# Nanobody mutants against the His-Xaa-Ser system protein HxsD

Target, HxsD from Burkholderiales: MTTTVRPLLSGNIRKGSMPEIRFDSTLYSADTIKRALYRMSDRLSADIQTGDGCFICTLHFLPGKSPESIAYDVANFRKEVLDQDLREKIRTETESVRNLILAHAFSKTGLIADEQVSAH

Starting nanobody, numbered sequentially like the target: QVQLQESGGGLVQPGGSLTLSCAASGYTYDIESNGWFRQAPGKENEGVAAISTGGGRPTYADSVKGRFTISRDNAKDTVYLRMNSLKPEDTAIYYCASAPYLTFDSRLFLYWGQGTQVTVSS

Backbone model:
């Protein structure tokens, strides 16, 4: 019942279309996607547009790539977006804790101006 | 490692209707688009319809607009092609296809079924 053989095909439904993937703009930032694209720049590039609550990535590959190779690169791009999103969330959480520690330390001294005490 | 199986083909008279099904199995969670293609005897393959799993508007070939409807049941991982007002020119082997990205280009679909025969004749 299983087939791995791709039929010979020459037609398409819409000429000139490029592969497209979408990311929810409430879950991911544009910077996250751009960082992922930078990391993938030896394999693909993308145009990013917004629409329907998503970042819409139209992907560009070198001519002649097989659908298997394209699918591999798309899977890696999705993984890279997830990795960059996680890195950003960790970065943000660490920064928030550091800022809270600094604010607490300054409130105990009573002054931001305490940093201006002339001491060498 | 997605397997696609078409069903629902057969013999029908002109003006009749038929619904094709394409059941997906295996590692189906990354499927983003599905399409139907057809090949008539002695002719090149032709795109018929495509749909996104994300619920975007389907795309149809001009030759089938208004007569065919593509739909997807995400719970069953099954894609349908409802074919109405069938003509002898619709006689072909119909193939379903899928990809892990949105595409409408037959050359970019990754997984293919074995096909189901649709014959429209008096």
């Amino acid at each position: 019942m299983t087939t791995t053989v791709r039929p010979l095909l020459s037609g398409n439904i819409r000429k000139g279309s490029m592969p497209e993937i979408r990311f929810d703009s409430t879950l991911y930032s544009a910077d996250t996607i751009k960082r992922a694209l930078y990391r993938m720049s030896d394999r693909l590039s993308a145009d990013i547009q917004t629409g329907d609550g998503c970042f819409i990535c139209t992907l560009h590959f070198l001519p002649g790539k097989s659908p298997e190779s394209i699918a591999y690169d798309v899977a890696n791009f999705r993984k890279e977006v997830l990795d960059q999103d996680l890195r950003e969330k960790i970065r943000t959480e660490t920064e928030s804790v550091r800022n809270l520690i600094l604010a607490h330390a300054f409130s105990k001294t009573g002054l931001i101006a305490d940093e201006q005490v002339s001491a060498h | 490692q997605v397997q696609l199986q078409e069903s629902g083909g057969g013999l029908v008279q002109p003006g009749g209707s038929l619904t094709l099904s394409c059941a997906a199995s295996g590692y189906t969670y990354d499927i983003e688009s599905n399409g139907w293609f057809r090949q008539a005897p002695g002719k090149e393959n032709e795109g018929v319809a495509a749909i996104s799993t994300g619920g975007g508007r389907p795309t149809y070939a001009d030759s089938v607009k208004g007569r065919f409807t593509i739909s997807r049941d995400n719970a069953k991982d099954t894609v349908y092609l409802r074919m109405n007002s069938l003509k002898p020119e619709d006689t072909a082997i119909y193939y379903c296809a899928s990809a892990p990205y949105l595409t409408f280009d037959s050359r970019l679909f990754l997984y293919w079924g074995q096909g189901t025969q649709v014959t429209v004749s008096s």

Every structure and binding outcome described here came from computation, and none from measurement.

## 1. F104L, S106V, R107W and L110K

In the binder's CDR3, F104 contacted target I13 and R14, S106 met L9 and hydrogen-bonded to the G11 backbone, R107 grazed N12 and P67, and L110 lay against P67 and E68. Taking on all four mutations brought a large predicted loss of binding. No reliable complex emerged, and no single mutation could be blamed.

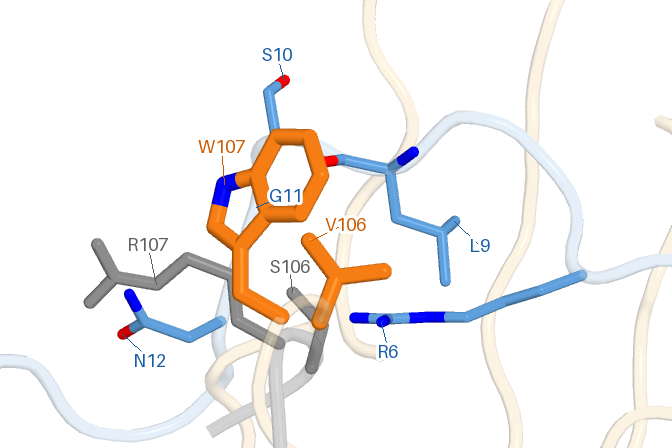
R107W and S106V near target R6 and L9 to N12, with old side chains gray, new ones orange and target residues blue. Only one of the repeated predictions is pictured each time, with dashes for its possible hydrogen bonds; the text follows the consensus of the predictions, so the two can differ.

## 2. T59S, Y101F, L102N and L108I

Binder T59, in CDR2, contacted target I13 and R14. Y101 nestled among target P19, I70, A71 and V74, L102 paired backbones with E20, and L108 touched P19. Modelling these mutations suggested much poorer binding. The mutant had no dependable placement, although three of its four changes were conservative.

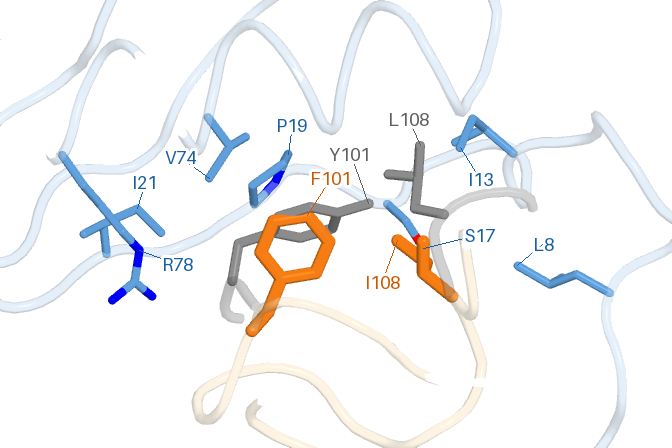
Y101F and L108I with target residues including P19, I21, V74 and R78.

## 3. F109Y

F109, in CDR3, only brushed target R6 and P67. Adding a hydroxyl seemed to diminish predicted affinity sharply. The binder could not be placed with confidence, which such faint contacts did not explain.

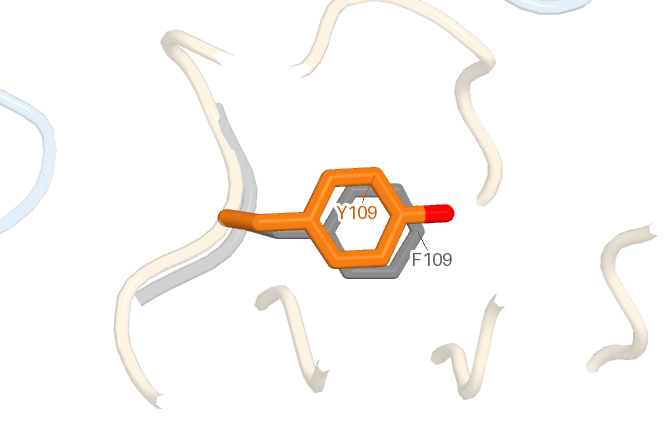
F109Y, with no target residue near enough to draw.

## 4. L108Y

Binder L108 rested on target P19 alone. When tyrosine was introduced, predicted binding improved, and this mutant became the running best. Y108 reached target M18, P19 and I70, so the larger ring probably bridged the target's loop and helix better. Elsewhere, binder T59 gained packing against target R14, while E32 and P100 lost theirs against R78 and A71, respectively.

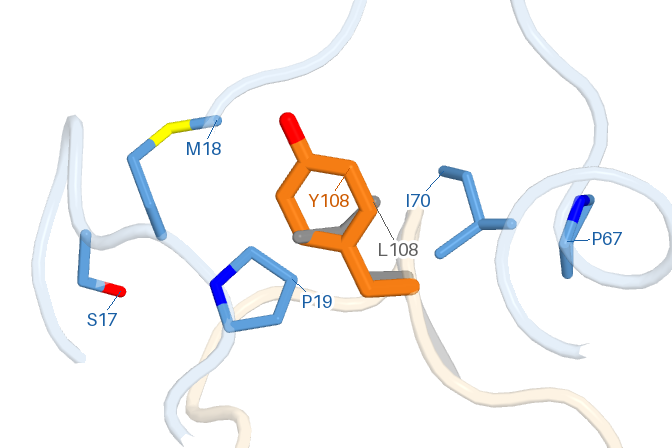
L108Y beside target M18, P19 and I70.

## 5. D105L

D105, in CDR3, lay against target N12. Under the leucine mutant, the modelled interaction was strongly disfavoured. The binder adopted another pose, with L105 against target E93, T94 and V97. The original site, beside a polar stretch of loop, may have needed a polar side chain.

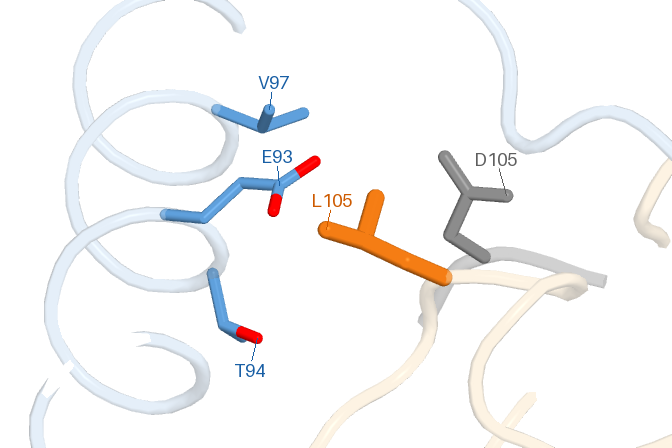
D105L with target E93, T94 and V97.

## 6. F109Y with Y108 present

In the running best, binder F109 still grazed target R6 and P67. Taking on tyrosine here resulted in a large predicted loss of binding. The binder docked differently and Y109 made no consistent target contact, leaving the cause unclear.

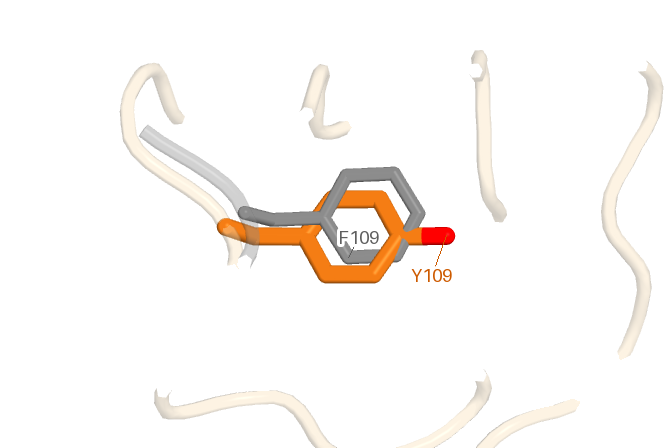
F109Y, with no target residue within drawing range.

## 7. L102I, S106R, Y108I and L110I

Binder L102 and S106 hydrogen-bonded to the backbone of target E20 and G11, respectively, while Y108 covered M18, P19 and I70, and L110 met P67 and E68. Modelling the set suggested far poorer binding. No trustworthy pose was found. Losing the Y108 ring plausibly contributed, but that mutation was not isolated.

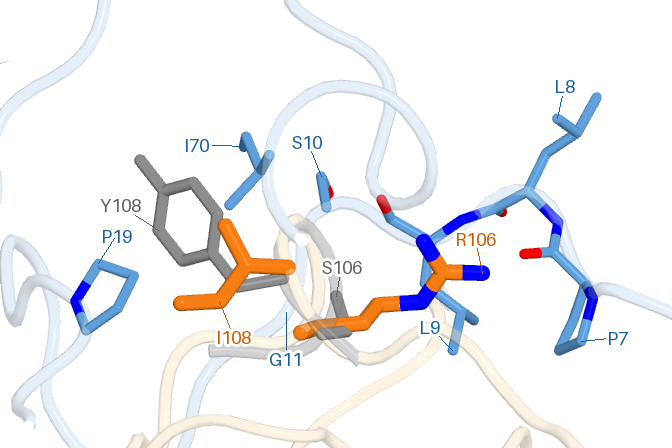
Y108I and S106R near target P7 to G11, P19 and I70.

## 8. L110W

Binder L110 sat against P67 and E68 of the target helix. Tryptophan seemed to diminish predicted affinity greatly. The complex was left unresolved, perhaps because the indole was too bulky for that surface.

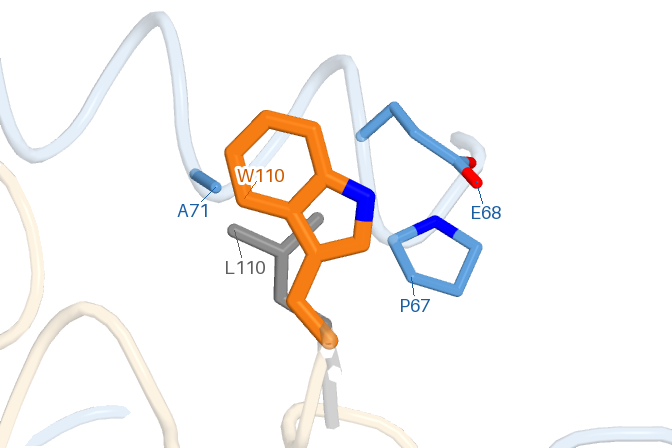
L110W beside target P67, E68 and A71.

## 9. R107H

Binder R107 made only glancing contact with target P67. When histidine was introduced, predicted binding was essentially unchanged, and the mutation was not kept. H107 skimmed target K65 and P67, suggesting a peripheral position. Binder G47 gained a backbone hydrogen bond to target G11, while N45 and S106 lost their bonds to L8 and G11, and Y95 left P7.

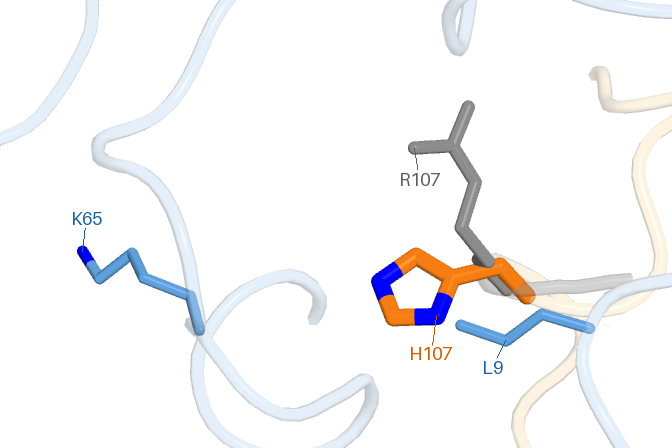
R107H near target L9 and K65.

## 10. F109L

Binder F109 lay at the fringe of target R6 and P67. Under the leucine mutant, the computed interaction was heavily disfavoured. No credible pose remained. The ring may have supported CDR3 itself, although the target contacts could not establish this.

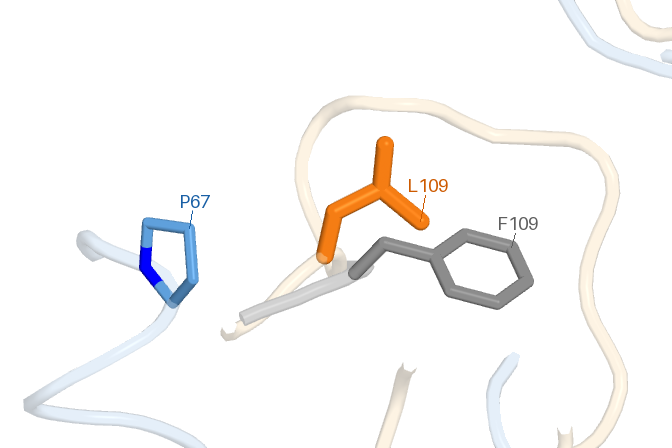
F109L near target P67.

## 11. L102D

Binder L102 lay against target E20, joined to it by a backbone hydrogen bond. Taking on aspartate produced no appreciable change in predicted binding, so leucine stayed. D102 kept both contacts and formed a salt bridge with target R22, but its proximity to the like-charged E20 probably offset that gain. Binder T59 also lost its packing against target R14.

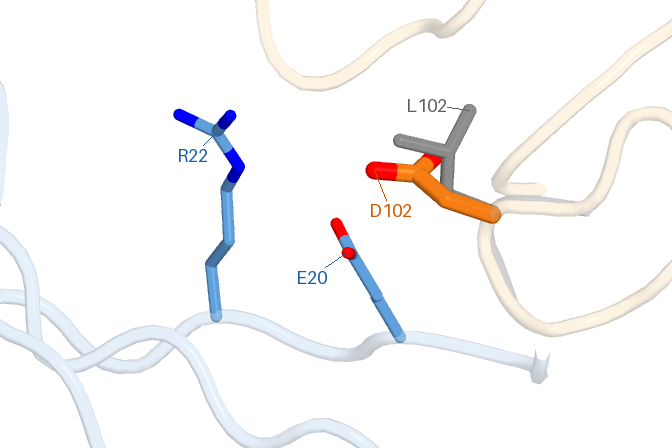
L102D beside target E20 and R22.

## 12. E32D

E32, in CDR1, formed a salt bridge with target R78. Modelling aspartate suggested much poorer binding. The mutant lacked a convincing pose. Since the charge was preserved, the shorter side chain may have failed to reach the arginine.

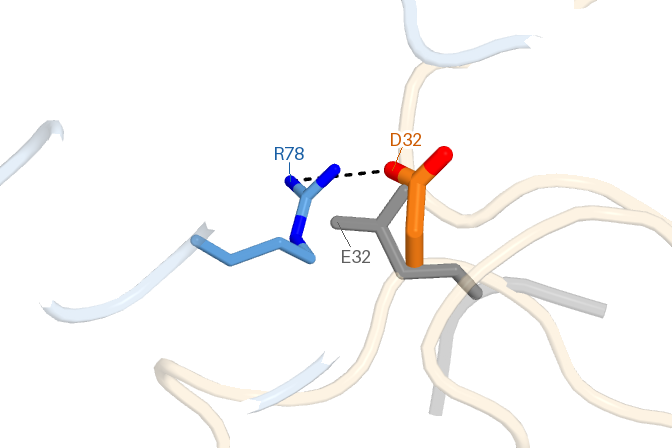
E32D with target R78.

## 13. D105N

Binder D105 still rested against target N12. Asparagine seemed to enhance predicted affinity, and the mutation joined Y108 in the running best. N105 retained that contact and hydrogen-bonded to the backbone of target S17, plausibly because an amide can donate a hydrogen bond, as a carboxylate or leucine side chain cannot. On the target helix, binder Y29 gained A71 and A75 and L110 gained A71, although T59 lost packing against R14.

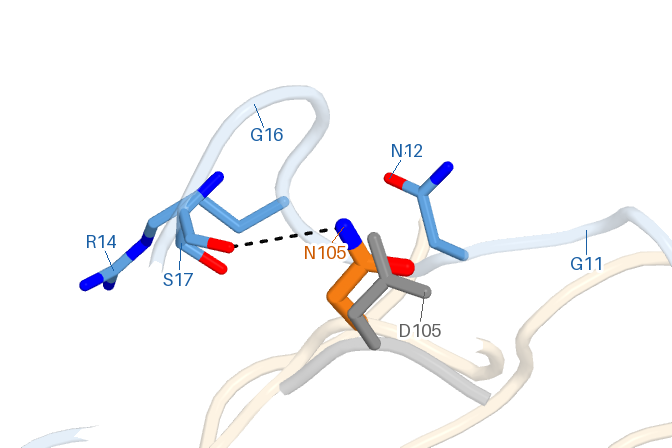
D105N among target N12, R14, G16 and S17.

## 14. L102R

Binder L102 remained paired with E20 on the target strand. When arginine was introduced into the running best, predicted binding weakened. R102 preserved the E20 contacts but approached target R14 and R22, making charge repulsion a likely cause. Binder Y29 also lost target A71 and A75, and F37 lost G11.

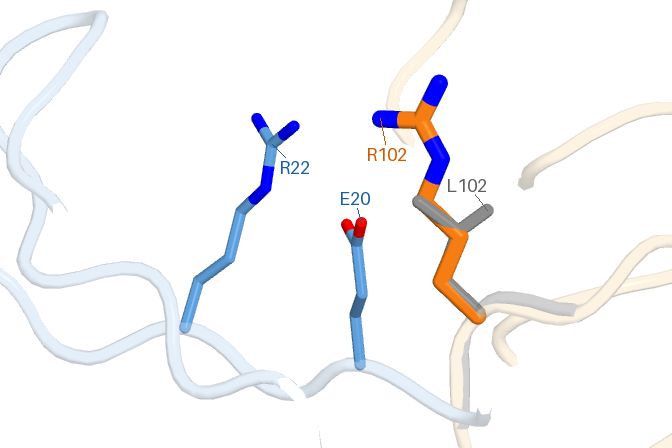
L102R beside target E20 and R22.

## 15. G54S, L102W, T103V and F109Y

Binder G54, in CDR2, and T103 had no consistent target contacts, while L102 paired with target E20 and F109 grazed P67. Under this mutant, the predicted interaction was favoured, and all four mutations entered the running best.

The pose shifted. W102 kept the backbone bond to target E20 and lay against K15 and G16, while V103 met M18 and P19. Binder F104 moved its backbone hydrogen bond from target I13 to G16, N105 gained packing against S17, and F37 and T59 left G11 and I13. S54 still lacked steady contact, and Y109 only brushed P67.

Broader nonpolar coverage of the target loop offered a plausible explanation, but no individual mutation could be credited. F109Y, twice unfavourable alone, was accommodated in this combination.

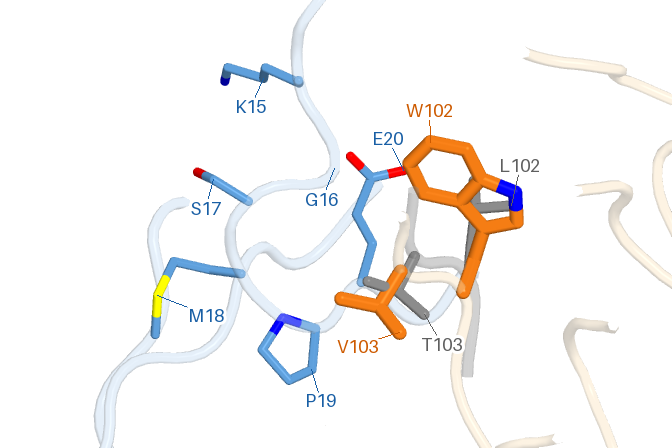
L102W and T103V along target K15 to E20.

## 16. V103F

Binder V103 fitted against target M18 and P19. Taking on phenylalanine resulted in a large predicted loss of binding. No reliable complex was obtained, possibly because the ring crowded a space that suited valine.

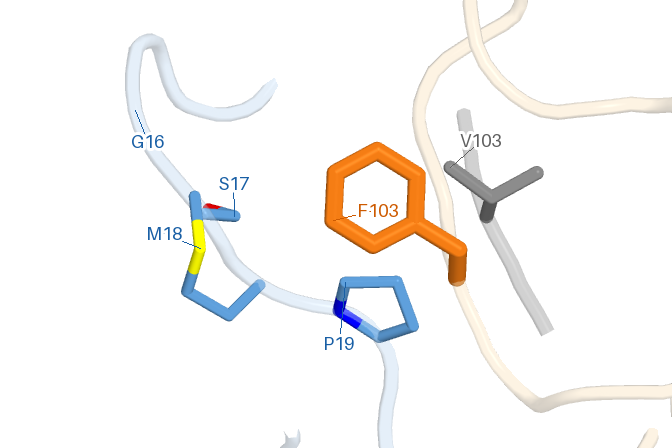
V103F beside target G16, S17, M18 and P19.

## What the predictions favoured

The best design overall was mutant 15, carrying G54S, L102W, T103V, D105N, L108Y and F109Y. Its interface was modelled with confidence, and it was predicted to bind far better than the starting nanobody.

Final sequence: QVQLQESGGGLVQPGGSLTLSCAASGYTYDIESNGWFRQAPGKENEGVAAISTSGGRPTYADSVKGRFTISRDNAKDTVYLRMNSLKPEDTAIYYCASAPYWVFNSRYYLYWGQGTQVTVSS

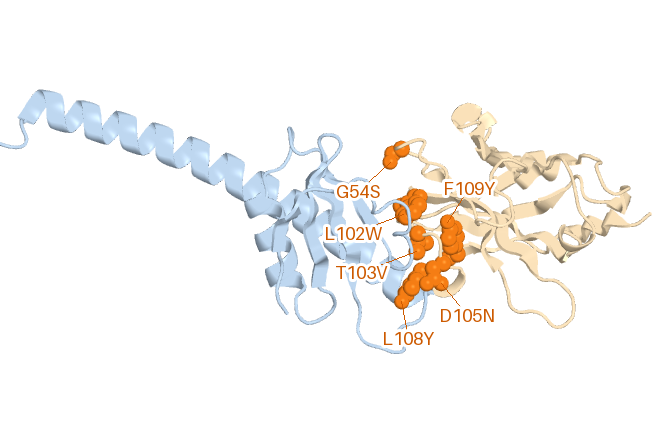
The final complex, with the target pale blue, the binder pale orange and side chains differing from the start as orange spheres.

The predictions favoured a CDR3 spanning the target's K15–P19 loop and P67–R78 helix. Binder Y101 and Y108 bridged the two with aromatic rings, and tyrosine outperformed leucine at 108. Along the loop, the preferred design had tryptophan at 102 and compact valine at 103, though these were introduced together, and a hydrogen-bond-donating asparagine at 105. The backbones of binder W102 and F104 bonded to target E20 and G16. On the helix, binder Y29, P100 and L110 supplied packing, while target R78 engaged the P100 backbone and a glutamate at 32.

The predictions argued against shortening binder E32, placing leucine at 105, adding positive charge at 102 near target R14 and R22, or putting a bulky aromatic at 103 or 110. Position 107 accepted histidine without benefit. Position 109 called for caution despite its faint contacts: leucine was disfavoured, and tyrosine was tolerated only alongside other mutations.